The target is an acyl-CoA thioester hydrolase from Fusobacteriota, a type of enzyme that cleaves acyl-CoA into a free acid and coenzyme A.

Target sequence: MNKNCHTIDHRVYYNETDQMGRVYHSNYVIWMEKGRTEFIRTKKISYKSLEEDGIFLPVSDIDIKFLKAIEYDMEIKIKTILIDINRIKVKFRYEFYDKDMQILFGIGNTTNIFVDKDGIPKRVQKELMEKIRS

Starting binder, a 64-residue minibinder with two helices: DDDDDEEDKEEFKGIFKRAKEQYKERKKLFKKSGKPDEALLRFLKELAKLLKGFEKFYEKYLKK

Here is the predicted structure of the unmutated complex.
């Protein structure tokens, strides 16, 4: 089992789609957030616990490549992959598949930076970096 | 172990530059849409907060 990735399931709801039944592209941002949130949880860390310790992970950079349209009522799989981490930032890749992992609908990437509650960048402890990397 | 080094300093500068570029690009999209959805608006607000924190960090720790 690959510890550097985690896959979650999502059913596309009507409110995520336009009048043609195609997903609004901004919903990919929400899906990426869900994916990385659950990825971090696989490391026995929650975003809530990090925030209680004064550590926040805003997105500093995001890109999305749309390959095939996702439509209302599809069941999709969102695969989150840890690409890189150090004491300053985390880089994630996201792959959006159909329920059988046969069709790739899109690819996302984020860079998340460690900051304090005031949004000021910080270098986290090596222990946290290693726990996420593990 | 927790020592600053020049590699980290340069990495922070690169992240800051890219975040500024992202903000400009996404703000243009926001203005063109006229009625952007909630996710784009939330991202812009979070990015603006990050840039404000980064400016303070840059002035104090990264500027020569």
């Amino acid at each position: 089992m690959n510890k550097n990735c985690h896959t979650i399931d999502h059913r596309v709801y009507y409110n995520e789609t336009d009048q043609m039944g195609r997903v609004y592209h901004s919903n990919y941002v929400i899906w990426m957030e869900k994916g990385r949130t659950e990825f971090i949880r696989t490391k026995k860390i929650s975003y809530k616990s990090l925030e209680e310790d004064g550590i926040f992970l805003p997105v500093s950079d995001i890109d999305i490549k749309f390959l095939k349209a996702i439509e209302y009522d599809m069941e999709i799989k969102i695969k989150t992959i840890l690409i890189d981490i150090n004491r300053i930032k985390v880089k994630f890749r996201y792959e959006f598949y159909d329920k059988d992992m046969q069709i790739l609908f899109g690819i996302g990437n984020t860079t998340n930076i460690f900051v304090d509650k005031d949004g000021i960048p910080k270098r986290v402890q090596k222990e946290l970096m290693e726990k996420i990397r593990s | 172990d927790d020592d600053d080094d020049e590699e980290d300093k340069e990495e922070f500068k690169g992240i800051f530059k890219r975040a500024k570029e992202q903000y400009k690009e996404r703000k243009k999209l926001f203005k063109k849409s006229g009625k952007p959805d909630e996710a784009l608006l939330r991202f812009l607000k979070e990015l603006a907060k990050l840039l404000k924190g980064f400016e303070k960090f840059y002035e104090k720790y990264l500027k020569k």

The site on the target ran from a helix carrying Ser26, Ile30 and Glu33, across strand residues Ser60, Asp61, Ile62 and Ile113, to loops bearing Ile88, Ile120, Pro121 and Arg123. All structures and effects on binding here were computed from a model's view of the interface, and none was measured. Each candidate was made from the best design so far, called the template.

## Candidate 1: Arg26Gln, Lys56Ile

Arg26Gln with Lys56Ile ranked better than the starting design. Binder Arg26 had hydrogen-bonded to the backbone of target Ile62, which Gln26 only grazed, while position 56 brushed target Ile120 both before and after. Elsewhere, binder Asp5 gained a salt bridge to target Arg123. The contacts at the mutated positions did not explain the gain, but both mutations entered the template.

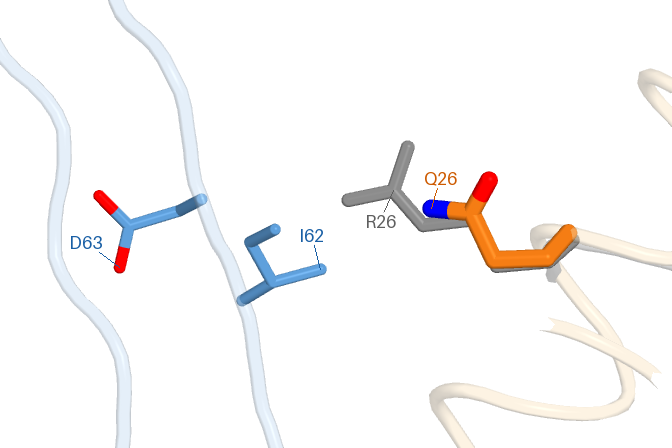
Arg26Gln near target Ile62 and Asp63, with the old side chain gray, the new one orange and target residues blue. In every panel, a dashed line is a polar contact in that particular model; the text follows the consensus of the predictions, so the two can differ.

## Candidate 2: Arg18Leu, Leu50Gly

Pairing Arg18Leu with Leu50Gly was predicted to diminish binding sharply, and neither was kept. Binder Arg18 had formed a salt bridge with target Asp61, and Leu50, in the second helix, had rested against target Pro58, Ser60 and Ile113. The mutant could not be placed reliably on the target. Glycine removes a hydrophobic side chain and tends to loosen a helix, a plausible cause, though the two mutations were not separated.

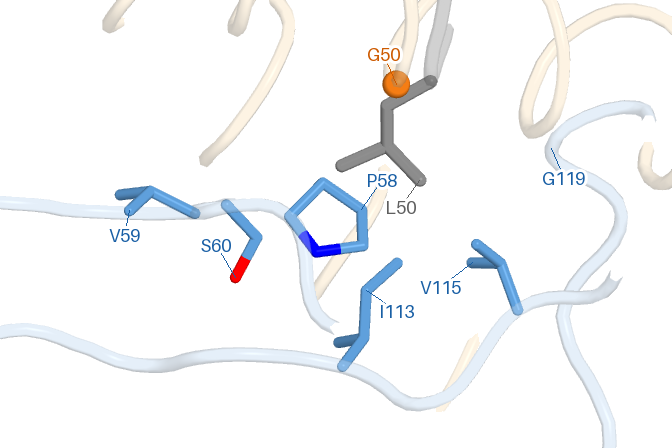
Leu50Gly among target Pro58, Ser60, Ile113 and Val115.

## Candidate 3: Phe12Tyr, Arg18Gln

Phe12Tyr and Arg18Gln together ranked level with the template, which stayed as it was. The tyrosine ring covered target Ile88, Ile113 and Pro121 just as phenylalanine had. Binder Gln18 gave up the salt bridge to target Asp61, suggesting that this charge pair was dispensable, unless the tyrosine made up for it.

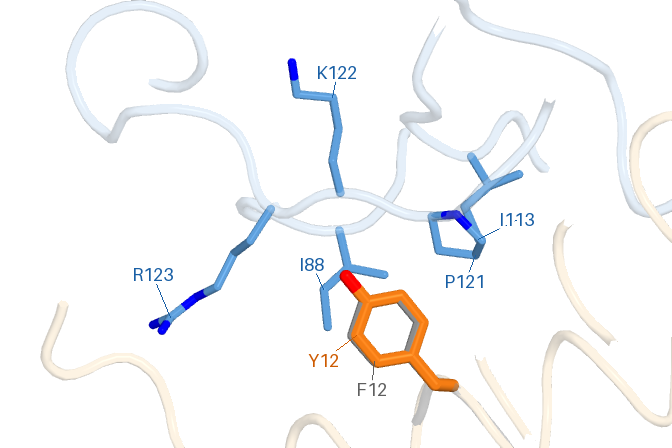
Phe12Tyr beside target Ile88, Ile113 and Pro121.

## Candidate 4: Phe12Tyr, Ala39Ile

Combining Phe12Tyr with Ala39Ile was predicted to boost binding, and both were carried forward. Position 12 again kept its partners. Early in the second helix, Ala39 had touched target Ser26 and Ile30, and the larger isoleucine also reached Asn27 and Val29. Fuller coverage of that partly hydrophobic target helix seemed the likelier source of the gain, although Ala39Ile was not tried alone.

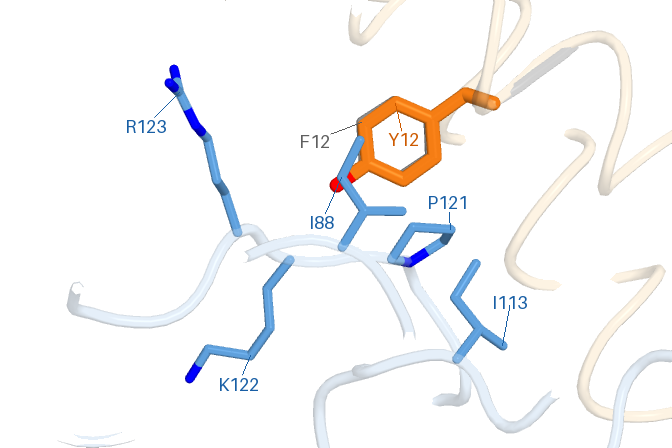
Phe12Tyr with target Ile88, Ile113, Pro121 and Arg123.

## Candidate 5: Asp37Gly, Leu40Met

The candidate carrying Asp37Gly and Leu40Met ranked worse and was dropped. Asp37, in the loop between the binder's helices, had hydrogen-bonded to target Ser26, whereas glycine made no lasting contact. Met40 leaned on that same serine as leucine had. The lost bond or a floppier loop could have been responsible, but a cost from methionine could not be excluded.

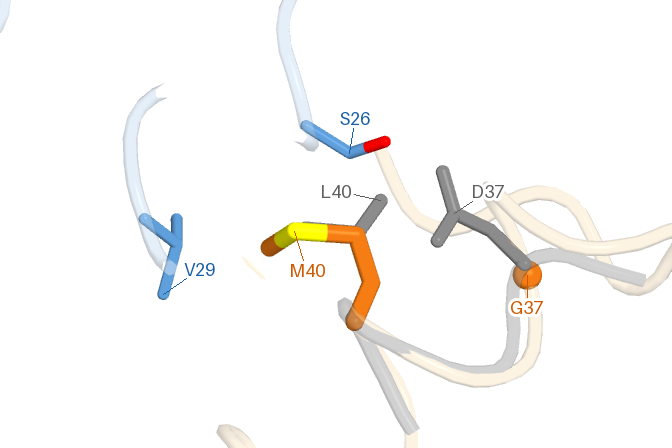
Leu40Met and Asp37Gly near target Ser26 and Val29.

## Candidate 6: Gln22Thr, Lys49Glu

Gln22Thr plus Lys49Glu left predicted binding about the same, so the template stood. The shorter Thr22 kept a hydrogen bond to target Asp61 but no longer reached Ile62. Glu49 lost the lysine's hydrogen bond to the backbone of target Lys117 and its contact with Asp118, and binder Ile56 slipped off target Ile120. These contacts apparently counted for little.

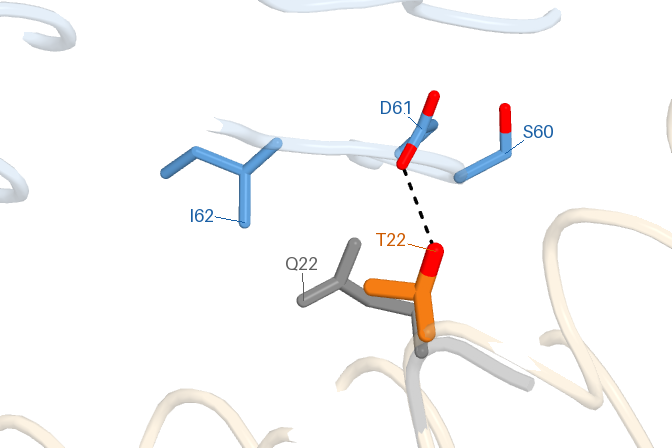
Gln22Thr beside target Ser60, Asp61 and Ile62.

## Candidate 7: Tyr12Gln, Ala19Ser

Tyr12Gln with Ala19Ser was predicted to destabilize the complex, and the pair was discarded. Where tyrosine had spanned target Ile88, Ile113 and Pro121, glutamine held only Ile88. Ser19 stayed against target Ser60 and added a hydrogen bond to its backbone, while losses elsewhere included the salt bridge from binder Asp5 to target Arg123. A flexible polar side chain was probably a poor substitute for a ring on this hydrophobic patch.

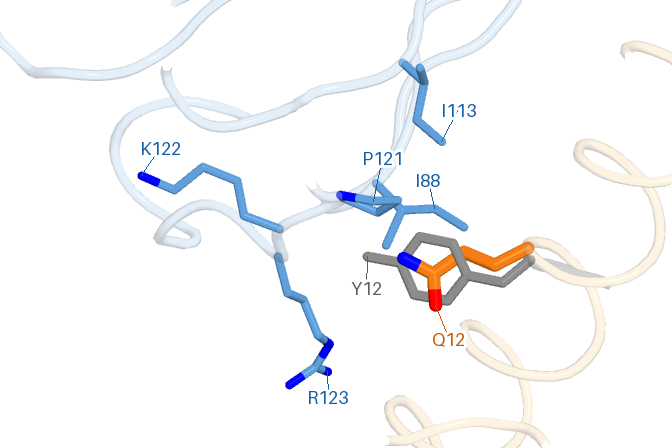
Tyr12Gln facing target Ile88, Ile113 and Pro121.

## Candidate 8: Leu50Tyr, Ile56Val

With Leu50Tyr and Ile56Val, the design ranked far worse and was set aside. Tyr50 retained target Ser60 and Ile113 and added Val115, but binder Ile15 lost its hold on target Ile113. The smaller Val56 only skimmed target Ile120. The bulky ring may have wedged the neighboring helix away, so that one new contact came at the price of a better fit.

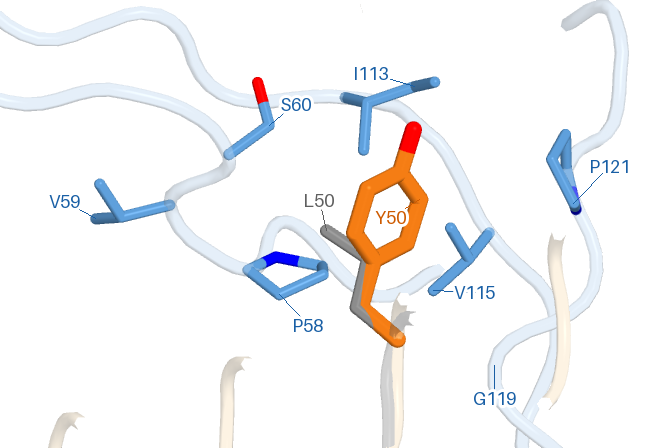
Leu50Tyr among target Ser60, Ile113, Val115 and Pro121.

## Candidate 9: Phe16Trp, Arg18Gln, Glu25Arg, Tyr61Trp

Phe16Trp, Arg18Gln, Glu25Arg and Tyr61Trp were jointly predicted to stabilize the complex, and all four joined the template. Binder Trp61, near the C-terminus, settled against target Arg123, which the old tyrosine had not steadily reached, and binder Tyr12 gained that partner too. Arg25 came within grazing distance of target Asp61 and Ile62, position 18 remained marginal, and position 16 stayed off the interface. Aromatic rings pair well with arginine's flat charged group, and removing a negative charge near an aspartate may also have helped, but no single mutation could be credited.

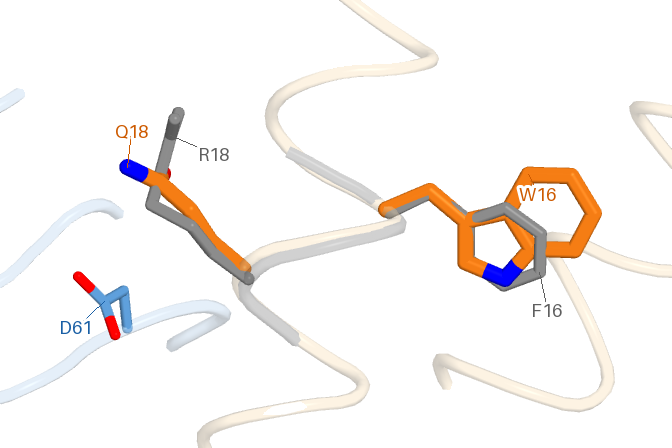
Arg18Gln and Phe16Trp, shown with target Asp61.

## Candidate 10: Phe43Ile, Phe57Trp

Phe43Ile alongside Phe57Trp was predicted to diminish binding, so both phenylalanines stayed. Phe43 had lain against target Val59 and Ile62, but isoleucine met Val29 instead. Trp57 kept target Pro121 and lost Ile120, while binder Tyr12 and Trp61 both parted from target Arg123. The replacements were still hydrophobic, which suggested that shape mattered at one or both positions.

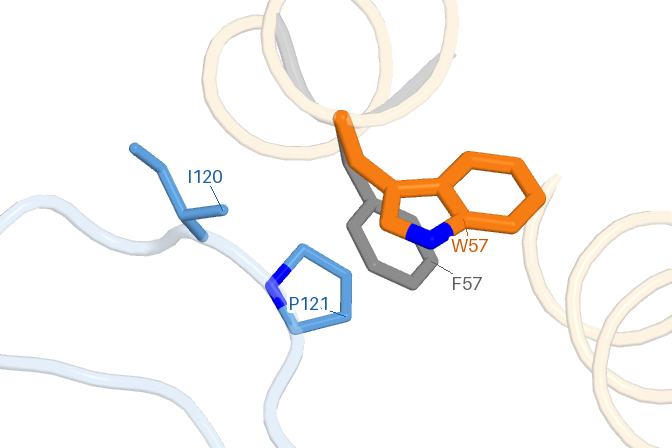
Phe57Trp next to target Ile120 and Pro121.

## Candidate 11: Gln22Thr, Phe57Leu

Gln22Thr and Phe57Leu made no clear difference to the ranking and were not adopted. Leu57 preserved the contacts with target Ile120 and Pro121, so an aromatic ring seemed unnecessary there. Thr22 lost the hydrogen bond to the backbone of target Ile62, but binder Arg25 picked one up.

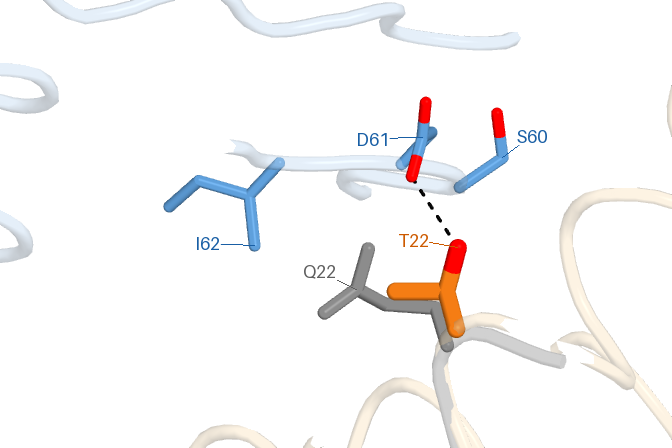
Gln22Thr along target Ser60, Asp61 and Ile62.

## Candidate 12: Gln22Thr, Glu38Lys

Gln22Thr with Glu38Lys ranked about even, leaving the template unchanged. Binder Arg25 again took over from position 22 in bonding to the backbone of target Ile62. Position 38 had no regular partner on the target with either charge, which probably made the reversal harmless.

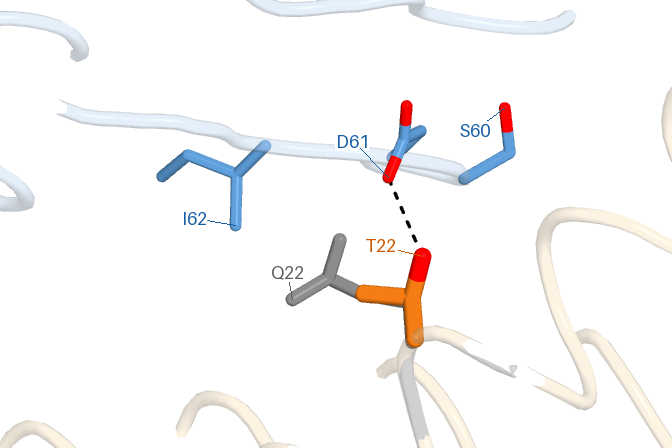
Gln22Thr opposite target Ser60, Asp61 and Ile62.

## Candidate 13: Gly53Trp, Phe54Met

Introducing Gly53Trp and Phe54Met was predicted to destabilize the complex severely, and both were rejected. Gly53 had sat lightly against the target loop from Asp118 to Pro121; tryptophan pressed on Gly119 and Ile120 and hydrogen-bonded to the Asp118 backbone. Met54 kept target Ile113 but lost Pro121, and binder Tyr12 and Ile15 both came off Ile113. The large indole may have propped the interface open, though losing the phenylalanine ring could also have contributed.

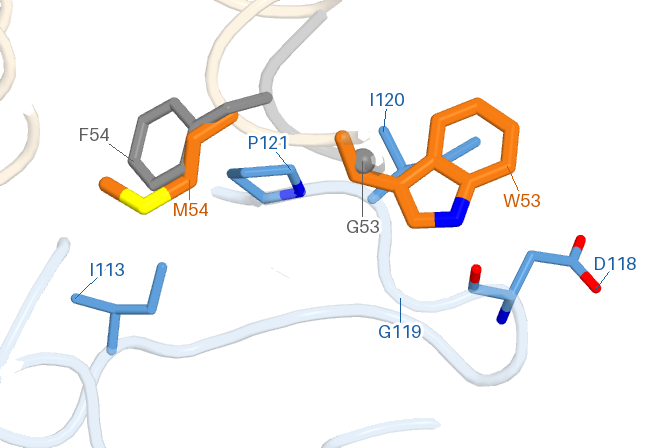
Gly53Trp and Phe54Met by target Ile113 and residues Asp118 to Pro121.

## Candidate 14: Asp1Val, Asp2Asn

Asp1Val plus Asp2Asn was predicted to leave binding essentially unchanged, and neither was retained. Position 1 stayed clear of the target, and Asn2 lost the aspartate's salt bridge to target Arg123. That bridge may have been redundant, since binder Asp5 and Asp8 paired with the same arginine.

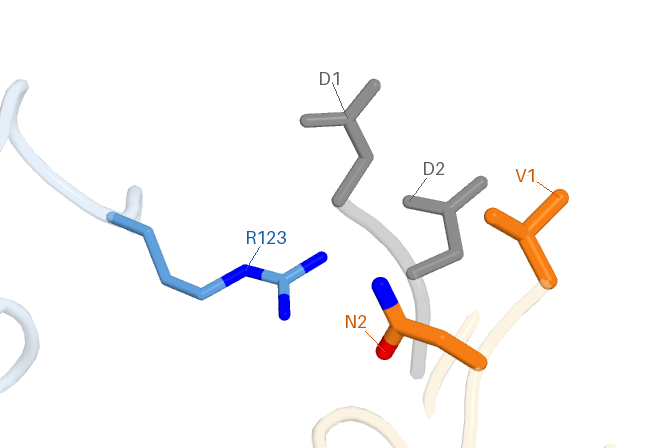
Asp2Asn and Asp1Val, shown with target Arg123.

## Candidate 15: Glu11Val, Pro36Lys

The Glu11Val and Pro36Lys candidate ranked on a par with the template and did not replace it. Valine still touched target Ile88 but could not make the glutamate's hydrogen bond to Asn86 or salt bridge to Lys89. Binder loop position 36 engaged nothing on the target either way. Polar pairs must compete with water, which may be why these seemed expendable.

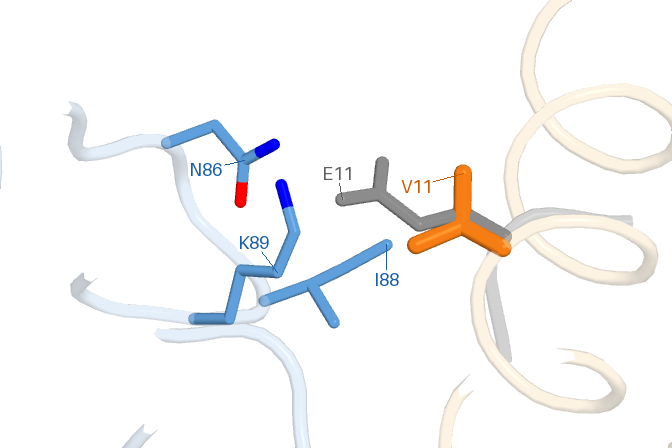
Glu11Val near target Asn86, Ile88 and Lys89.

## Candidate 16: Asp1Gln, Ala19Ser

Asp1Gln with Ala19Ser had no clear effect on predicted stability, so the template was kept. Position 1 remained free, and Ser19 traded alanine's contact with target Ser60 for a hydrogen bond to its backbone. This tolerance for serine pointed to Tyr12Gln as the likelier problem in candidate 7.

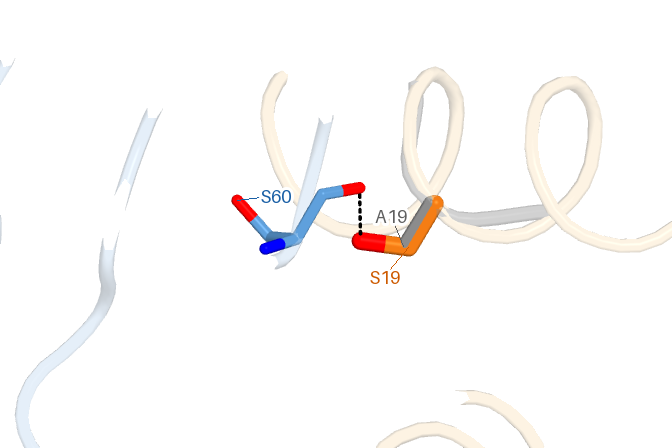
Ala19Ser beside target Ser60.

## Candidate 17: Glu11Asp, Leu50Phe

Glu11Asp and Leu50Phe together ranked far worse and went no further. Asp11 preserved the contacts with target Asn86, Ile88 and Lys89. Phe50 added target Val115, as tyrosine had, while binder Tyr12 lost target Ile113 and Arg123, and binder Asp8 lost target Ile88. Both rings tried at position 50 thus coincided with losses along the first helix, suggesting a space that suited leucine but was crowded by an aromatic.

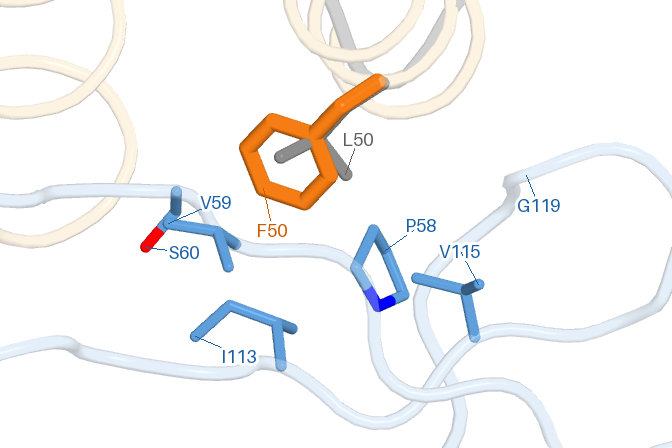
Leu50Phe among target Pro58, Ser60, Ile113 and Val115.

## Candidate 18: Gln18Arg, Gln22Thr

Gln18Arg with Gln22Thr ranked much like the template and was not taken up. Arg18 restored the salt bridge to target Asp61, Thr22 hydrogen-bonded to that same aspartate, and binder Arg25 again supplied the bond to the backbone of target Ile62. This strand appeared to accept several polar arrangements about equally.

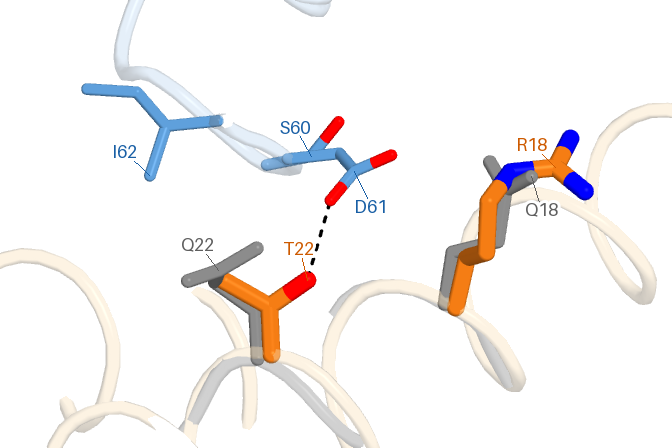
Gln22Thr and Gln18Arg near target Ser60, Asp61 and Ile62.

## The resulting design

Candidate 9 was the best overall, ranking far better than the start, with a confidently predicted interface. It carried Phe12Tyr, Phe16Trp, Arg18Gln, Glu25Arg, Arg26Gln, Ala39Ile, Lys56Ile and Tyr61Trp.

Final sequence: DDDDDEEDKEEYKGIWKQAKEQYKRQKKLFKKSGKPDEILLRFLKELAKLLKGFEIFYEKWLKK

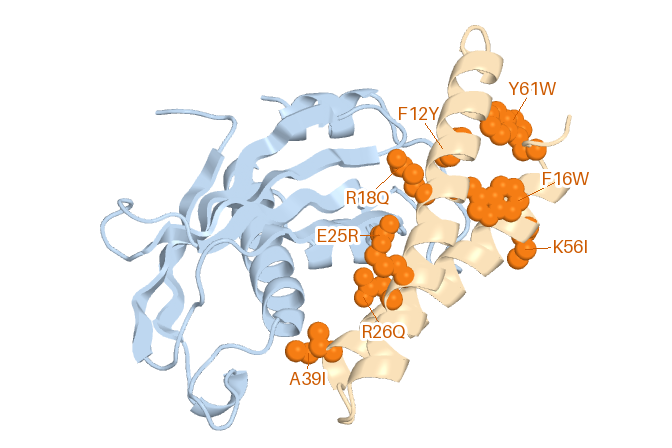
The whole final complex, with the target pale blue, the binder pale orange and side chains that differ from the start as orange spheres.

The predictions favored a closely fitted hydrophobic face over target Ile88, Ile113, Ile120 and Pro121. On the binder, that meant tyrosine or phenylalanine at 12, Ile15, Leu50, Phe54, and phenylalanine or leucine at 57, with Gly53 leaving room for the target loop. At the other end, they favored binder Phe43 against target Val59 and Ile62, Ile39 on the target helix, and Asp37 bonded to target Ser26. Binder Trp61 against target Arg123 belonged to a favorable set of mutations, while the polar contacts from binder positions 2, 11, 18, 22 and 49 were negotiable.

Because mutations came in groups, the warnings are inferences. The predictions went most strongly against designs with glycine or an aromatic ring at binder position 50, or with Trp53 and Met54 together. They also disfavored those carrying Gln12, Gly37 with Met40, or Ile43 with Trp57. Above all, they favored keeping both binder helices seated on target Ile113 over adding bulk to reach a new contact.